# Substitutions in a minibinder against an MgtE domain protein

A methionine midway along the target's first helix lay against five side chains of the starting binder, a 91-residue minibinder. The target was an MgtE intracellular N domain-containing protein from Ectothiorhodospira, and its sequence here may cover just one domain. All structures and outcomes below were computed, not measured.

Target sequence: MTRIINHMGRLMNQVLRTLESPARPPAESYPVAEAIRRGDFGSARLNFLKLPRQSQIRMLQTMDQSAIRRLTLGLPDTTLAHLCAQGPAPLGKTIVGALPEGRRRGVSLMCEQHRRQHS

Starting binder: SNNANLDGPLTPRKQQIIIAAVKEIIALFGRYKRLVAGMGPSKKAKEIQKQIQDKLNEALRVAEKNTKDSPRKLRKLMLELQKLLKELMAQ

Structure prediction before any mutation:
């Protein structure tokens, strides 16, 4: 019985996330999305790094939290800091929250430095 | 936040995902009701179950009709359903 209720709760959260997601990723990110669909996160990260920063941010806003986690764990800390500084605050929290504890402080500090330089 | 995502009707992709999820919730709740029927649920529990069923049926109708107000209505229905489900589990 608890498994049924928990499954219903996860599906309700899926509906809520779907309602709040951006409509569409940028077209230039489709090779990244296709690599993620195949589970090929190596290729996904290579193609993601080729995107302009704003396309990177827009694409991440269309993804679920699990995919964001898996994609961003393998990216350089400097890339993550720029994404956190230039993207919306909820995205930055997701990126930092997905990191191992040893990386979080460094990425957060660089993010704060970048935010001050850009404001 | 970006509330613009709740403006206007669901895109076809969002509509497909949401209808499928709501149908699965309906099926799961049907299974739950059958399992607890033999356990003698209280009058309060049965009342909450009816409210949940009614809101699930409404959520499906809203998603299928897909008007410009459907995303906002669906969000409200999901939040109310989560609350009712917590109340049911407290029984």
């Amino acid at each position: 019985m608890t498994r049924i209720i928990n499954h219903m709760g996860r599906l309700m959260n899926q509906v809520l996330r779907t309602l709040e997601s951006p409509a569409r990723p940028p077209a230039e990110s489709y090779p990244v999305a296709e690599a993620i669909r195949r589970g090929d996160f190596g290729s996904a990260r290579l193609n993601f790094l080729k995107l302009p920063r704003q396309s990177q941010i827009r694409m991440l806003q269309t993804m679920d939290q699990s995919a964001i986690r898996r994609l961003t764990l393998g990216l350089p800390d400097t890339t993550l800091a720029h994404l956190c500084a230039q993207g919306p605050a909820p995205l930055g929290k997701t990126i930092v929250g997905a990191l191992p504890e040893g990386r979080r402080r460094g990425v957060s500090l660089m993010c704060e430095q970048h935010r001050r330089q850009h404001s | 936040s970006n509330n613009a995502n709740l403006d206007g009707p669901l895109t076809p992709r969002k509509q497909q995902i949401i209808i499928a999820a709501v149908k699965e919730i309906i099926a799961l709740f049907g299974r739950y009701k059958r399992l607890v029927a033999g356990m003698g649920p209280s009058k309060k529990a049965k009342e909450i179950q009816k409210q949940i069923q009614d809101k699930l049926n409404e959520a499906l109708r809203v998603a299928e009709k897909n008007t410009k107000d459907s995303p906002r209505k669906l969000r409200k229905l999901m939040l109310e359903l989560q609350k009712l489900l917590k109340e049911l589990m407290a029984q």

That methionine, target Met12, belonged to a hydrophobic stripe running from Met1 to Leu19, which the binder covered mainly with its first and third helices. Each step began from the best design so far.

## Step 1: Ile18 to Leu and Glu24 to Asp

With Ile18 to Leu and Glu24 to Asp, predicted binding was about unchanged. In the binder's first helix, Leu18 met target Val15, Thr18 and Leu19, as its isomer had. The shorter Asp24 only grazed target Leu11, and binder Ile25 lost target Met8. Neither substitution was kept.

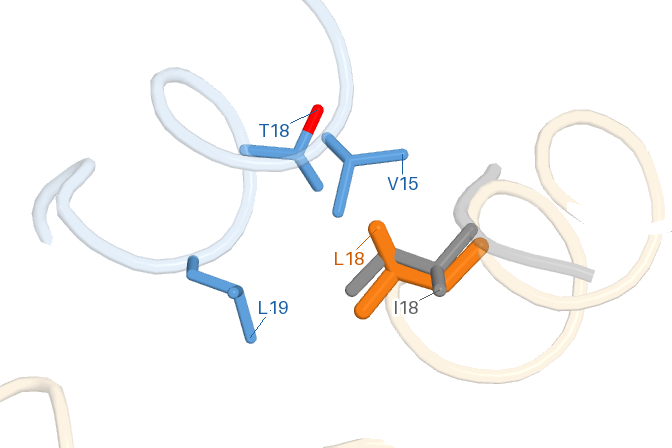
Ile18 to Leu beside target Val15, Thr18 and Leu19, with the old side chain gray, the new one orange and target residues blue. Dashes in these pictures mark polar contacts in a single prediction; the description keeps to bonds found in a majority of the models.

## Step 2: Asn5 to Gly and Met78 to Ile

The binder carrying Asn5 to Gly and Met78 to Ile was predicted to match the best design so far. Glycine gave up the loop's hydrogen bonds to the backbone of target Glu20 and Ser21. In the third helix, Ile78 preserved contact with target Met12, Val15 and Leu16. A new hydrogen bond between binder Glu24 and target His7 may have offset the loss. The pair was set aside.

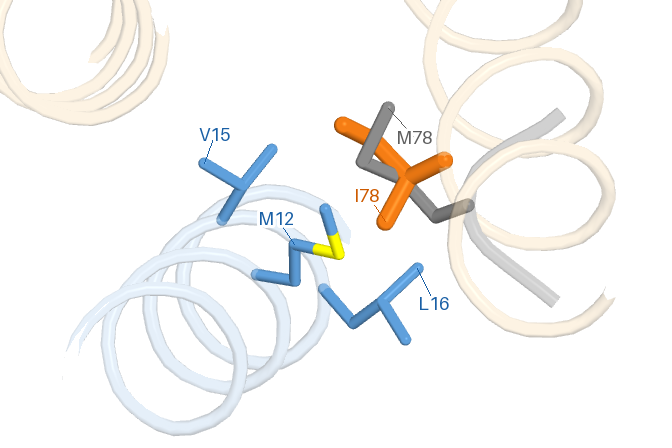
Met78 to Ile beside target Met12, Val15 and Leu16.

## Step 3: Pro12 to Leu and Ile25 to Met

Under Pro12 to Leu and Ile25 to Met, the modelled interface became stronger. Binder Pro12, at the start of the first helix, had made no stable contact. Leucine reached a second target patch comprising Gln61, Gln65, Ile68, Pro90 and Leu91, and formed a main-chain hydrogen bond with target Met63. Unlike proline, leucine has a backbone NH to donate, which may have helped.

Nearby, binder Pro9, Thr11 and Arg13 engaged target Asp64, Thr62 and Gln61, respectively. Binder Met25 simply retained target Met8, Leu11 and Met12. Both substitutions were carried forward.

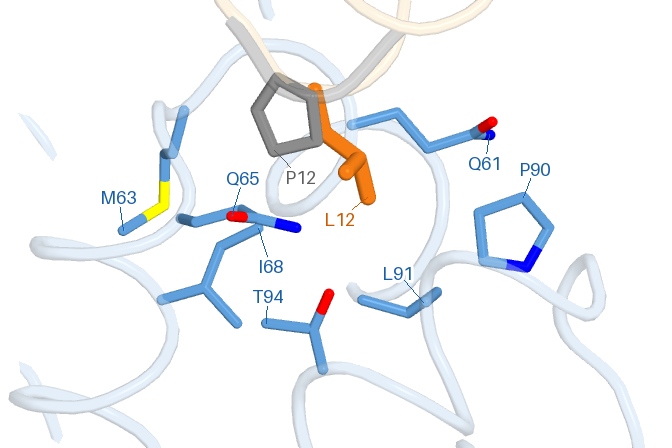
Pro12 to Leu, with the old binder laid onto the new pose, near target Gln61, Met63, Gln65, Ile68, Pro90 and Leu91.

## Step 4: Arg31 to Glu and Leu81 to Gln

Arg31 to Glu with Leu81 to Gln was expected to weaken binding greatly. Binder Arg31 had rested on target Ile4, and Leu81 on target Met12. The variant could not be placed reliably, so its contacts were unknown. The charge reversal, the polar amide at a hydrophobic contact, or both could have been responsible. The pair was discarded.

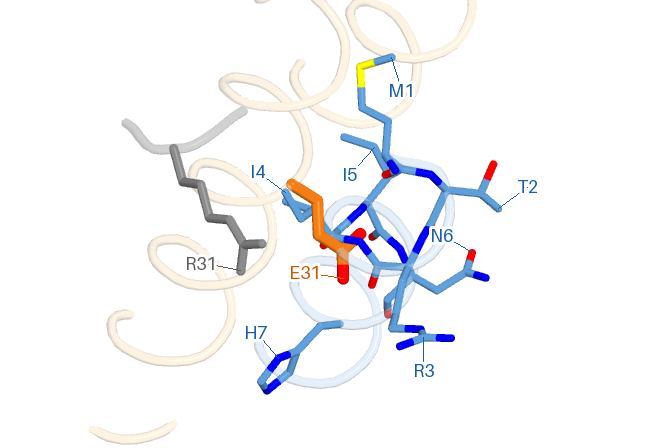
Arg31 to Glu, with the variant laid onto the earlier design's pose, near target Met1 through His7.

## Step 5: Met25 to Ile and Arg75 to His

For the variant with Met25 to Ile and Arg75 to His, predicted binding held steady. Ile25 touched the same residues as methionine. In the third helix, His75 replaced a salt bridge to target Glu20 with a hydrogen bond and lay against target Leu16 and Leu19. The tolerated reversal at position 25 suggested that binder Leu12 drove the earlier gain, although His75 could have masked a loss. Neither substitution was retained.

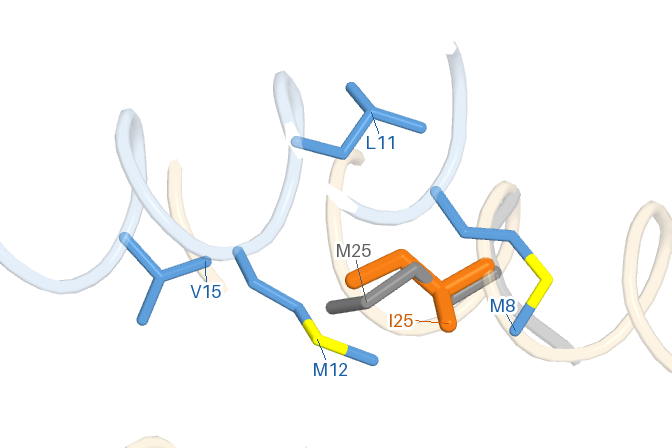
Met25 to Ile among target Met8, Leu11, Met12 and Val15.

## Step 6: Asn3 to Glu and Leu85 to Val

Asn3 to Glu and Leu85 to Val gave a binder computed to be comparable to the best design so far. Loop position 3 lost only a glancing contact with target Pro22. In the third helix, the smaller Val85 kept target Met12 and exchanged target Met8 for Ile5, remaining on the hydrophobic stripe. Neither was adopted.

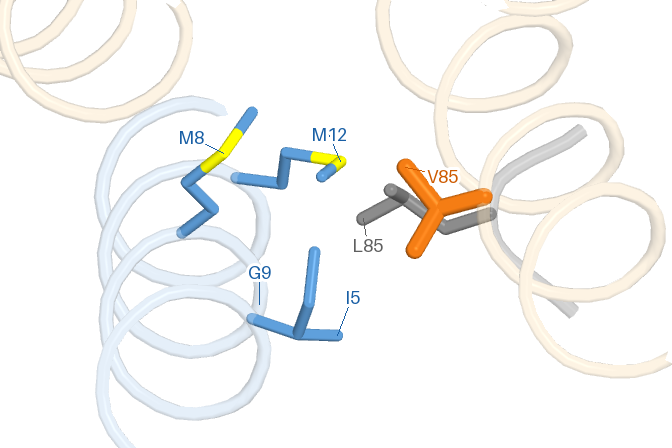
Leu85 to Val near target Ile5, Met8, Gly9 and Met12.

## Step 7: Lys14 to Arg

Under Lys14 to Arg, the predicted interface became weaker. In the first helix, lysine had leaned on target Thr18 and hydrogen-bonded to the backbone of target Ser21. Arginine kept both interactions, adding a bond to the target's Thr18 backbone and contact with its Ala23. The contacts therefore did not explain the decline. Lysine stayed.

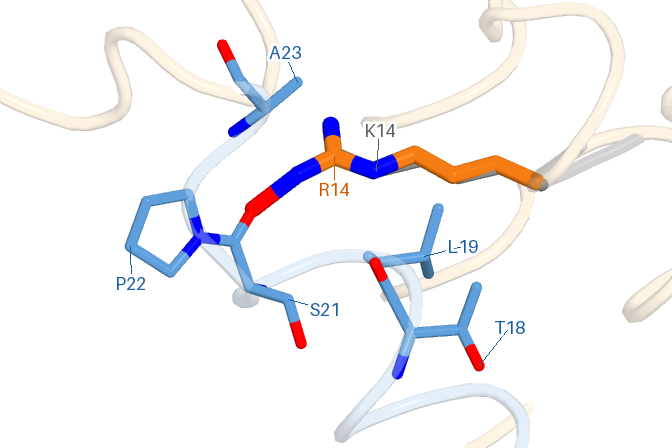
Lys14 to Arg near target Thr18, Leu19, Ser21, Pro22 and Ala23.

## Step 8: Arg13 to Ala

Arg13 to Ala was expected to leave binding much as it was. At this first-helix position, both residues touched target Gln61 and formed a main-chain hydrogen bond with it. Such a bond needs no long side chain, which probably explained the tolerance. Alanine was not carried forward.

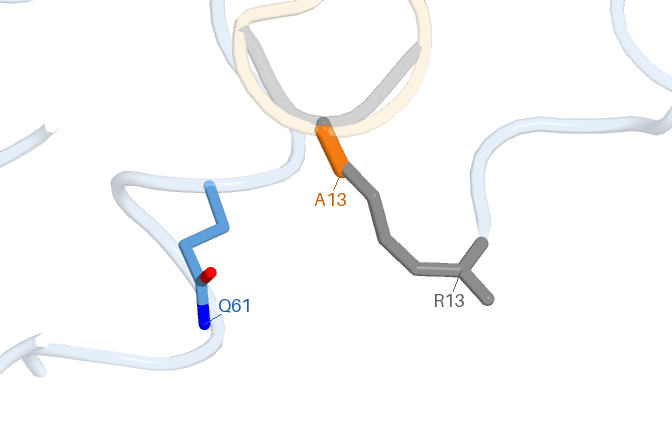
Arg13 to Ala beside target Gln61.

## Step 9: Met25 to Trp

For the Met25 to Trp variant, computed binding remained about the same. The bulky indole still met target Met8, Leu11 and Met12, although some contacts elsewhere disappeared, including the hydrogen bond from binder Gln82 to target Asn13. Position 25 thus seemed to accept hydrophobic side chains of quite different sizes. Methionine was retained.

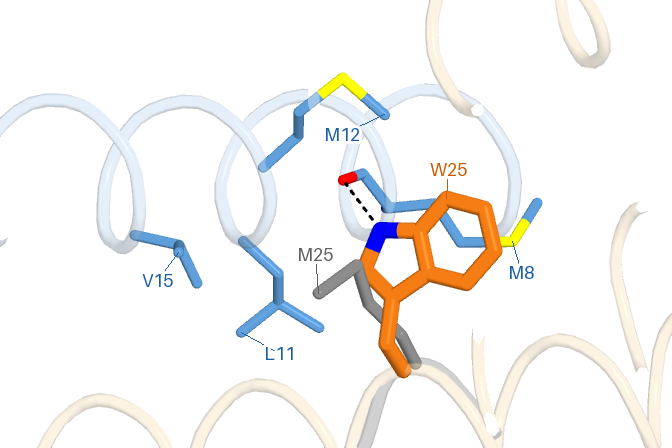
Met25 to Trp among target Met8, Leu11, Met12 and Val15.

## Step 10: Val36 to Thr

The binder with Val36 to Thr was predicted to be on a par with the best design so far. Both residues touched target Met1 from late in the first helix. Threonine resembles valine in shape, which apparently sufficed at this end of the stripe. Valine stayed.

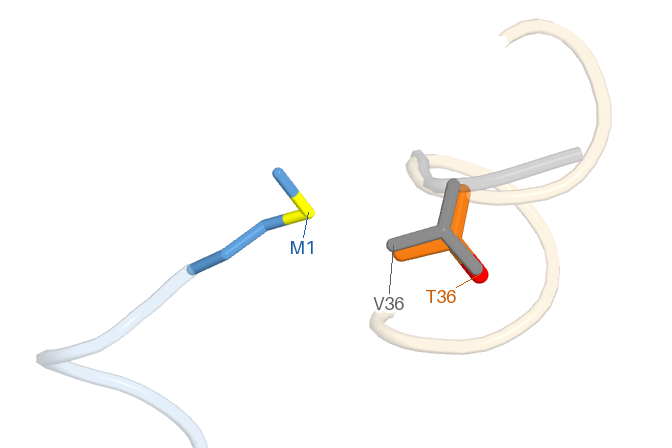
Val36 to Thr beside target Met1.

## Step 11: Gln16 to Val

With Gln16 to Val, the modelled interface grew stronger. Both side chains reached from the first helix to target Pro90, but nonpolar valine plausibly suited the proline ring better than an amide did. Binder Asn5 also regained packing against target Glu20, and binder Lys14 gained a hydrogen bond to the backbone of target Leu19. Valine was carried forward.

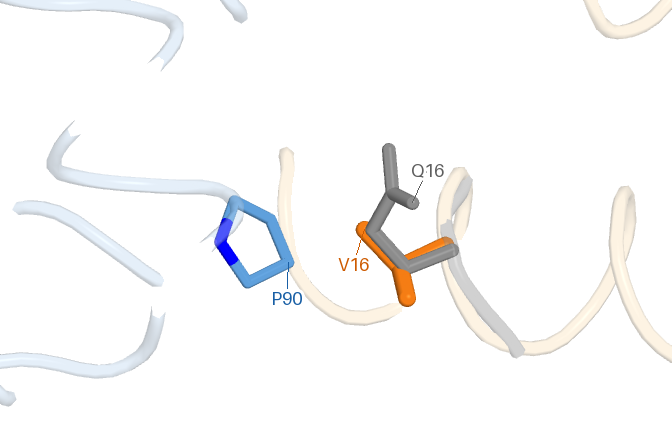
Gln16 to Val beside target Pro90.

## Step 12: Leu56 to Gln

Leu56 to Gln was expected to make little difference to binding. From the binder's second helix, either side chain merely brushed target Met8, so there was probably little interaction to lose. Leucine was kept.

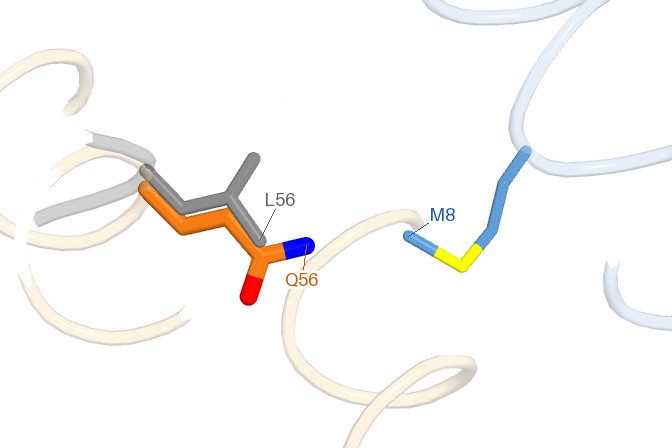
Leu56 to Gln near target Met8.

## Step 13: Met78 to Ile

For Met78 to Ile alone, predicted binding persisted essentially unchanged. The branched side chain again covered target Met12, Val15 and Leu16, while binder Leu28 picked up target Ile4. Hydrophobic coverage seemed to matter more here than methionine's flexibility. The substitution was not adopted.

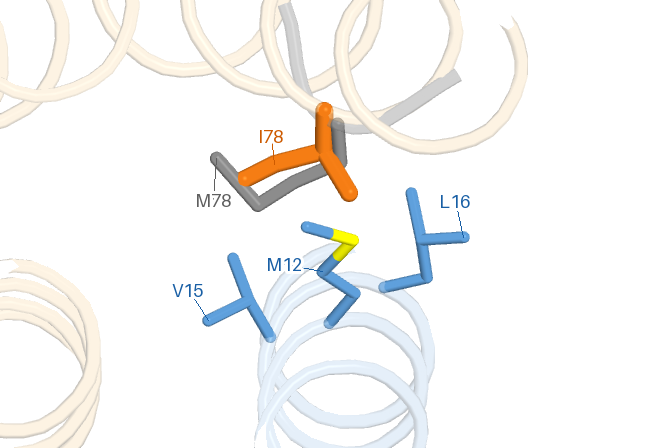
Met78 to Ile near target Met12, Val15 and Leu16.

## Step 14: Leu10 to Tyr and Leu81 to Trp

Leu10 to Tyr and Leu81 to Trp produced a far weaker predicted binder than the best design so far. Loop residue Tyr10 settled against target Leu19, which leucine had only skimmed. Trp81 reached target Met8 as well as Met12, but binder Gln82 lost its hydrogen bond to target Asn13, and binder Leu85 lost target Met12. The indole may have crowded its neighbours, although tyrosine's part could not be separated. Both were discarded.

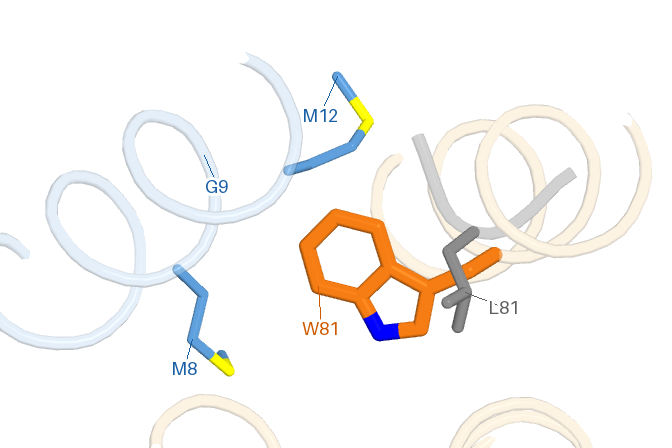
Leu81 to Trp beside target Met8, Gly9 and Met12.

## Step 15: Asn5 to His and Leu12 to Met

Under Asn5 to His and Leu12 to Met, the computed interface became much weaker. His5 hydrogen-bonded to target Glu20 but lacked asparagine's bonds to the target backbone, and binder Lys14 lost its bond to target Leu19. The binder's new methionine stayed in the second patch, still bonded to target Met63, but traded target Gln65 for Gln61 and Pro90. Glycine had been tolerated at position 5 in an earlier design, so the missing backbone bonds were a doubtful explanation by themselves. Either new side chain might have fitted poorly, and neither was kept.

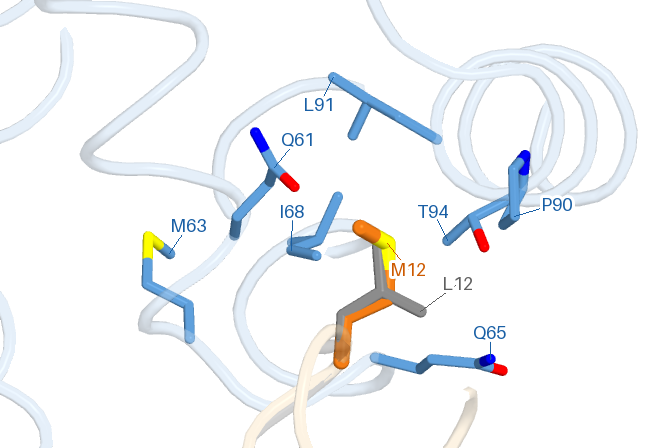
Leu12 to Met near target Gln61, Met63, Gln65, Ile68, Pro90 and Leu91.

## Step 16: Leu6 to Ala and Leu10 to Glu

Leu6 to Ala with Leu10 to Glu was expected to weaken binding sharply. Alanine no longer reached target Leu19, while glutamate brought a charged side chain against that hydrophobic residue. Binder Asn5 also lost its hold on target Glu20. Removing both leucines may have unseated the loop, though their separate roles were unresolved. The pair was rejected.

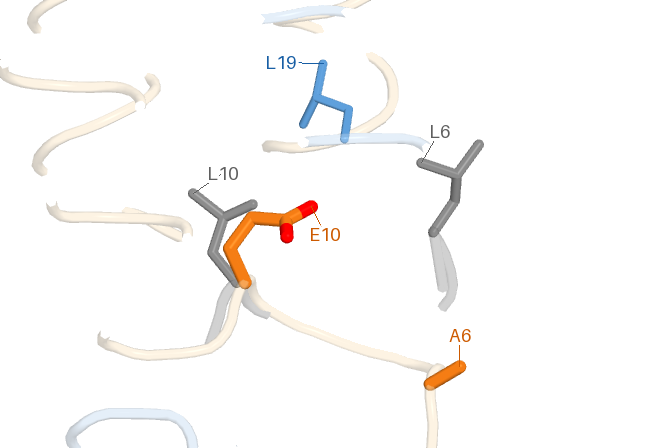
Leu10 to Glu and Leu6 to Ala around target Leu19.

## Step 17: Leu56 to Asn

For the Leu56 to Asn variant, predicted binding was about the same. Like leucine and glutamine, asparagine scarcely reached target Met8, consistent with a peripheral position. Leucine remained.

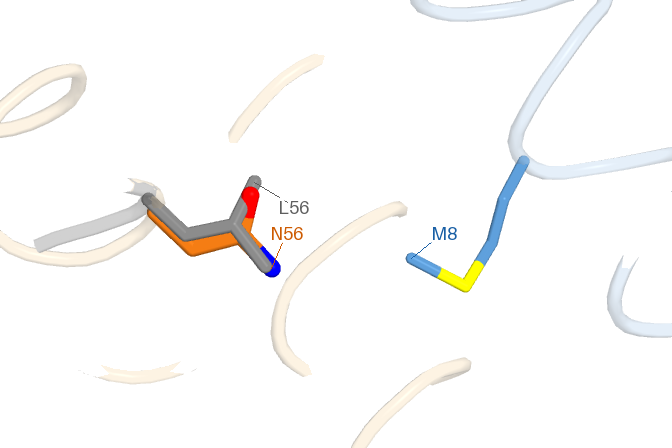
Leu56 to Asn near target Met8.

## The resulting design

The best design overall came from step 11 and combined Pro12 to Leu, Gln16 to Val and Ile25 to Met. Its interface was modelled with confidence, and its predicted binding was far better than the starting binder's.

Final sequence: SNNANLDGPLTLRKQVIIIAAVKEMIALFGRYKRLVAGMGPSKKAKEIQKQIQDKLNEALRVAEKNTKDSPRKLRKLMLELQKLLKELMAQ

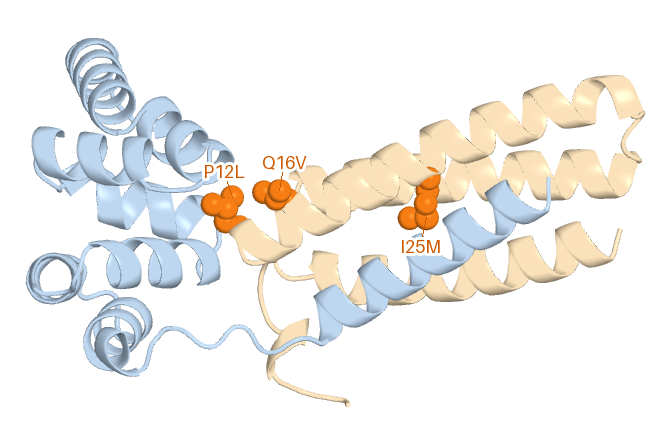
The final complex, with the target pale blue, the binder pale orange and side chains that differ from the start as orange spheres.

## What this target wants from a binder

The predictions favored covering the target's hydrophobic stripe, centred on Met12, with nonpolar side chains at binder positions 18, 25, 28, 78, 81 and 85. Hydrophobic replacements at 18, 25, 78 and 85 were tolerated. The gains accompanied changes facing the second patch, with binder Leu12 against target Ile68 and Leu91, binder Val16 against target Pro90, and main-chain hydrogen bonds to target Gln61 and Met63.

The predictions also favored lysine over arginine at binder position 14, and keeping Asn5, Leu6 and Leu10 in the binder's loop. On the evidence of paired substitutions only, they argued against stripping that loop of its leucines, and against His5, Tyr10, Met12, Glu31, Gln81 or Trp81 in the binder.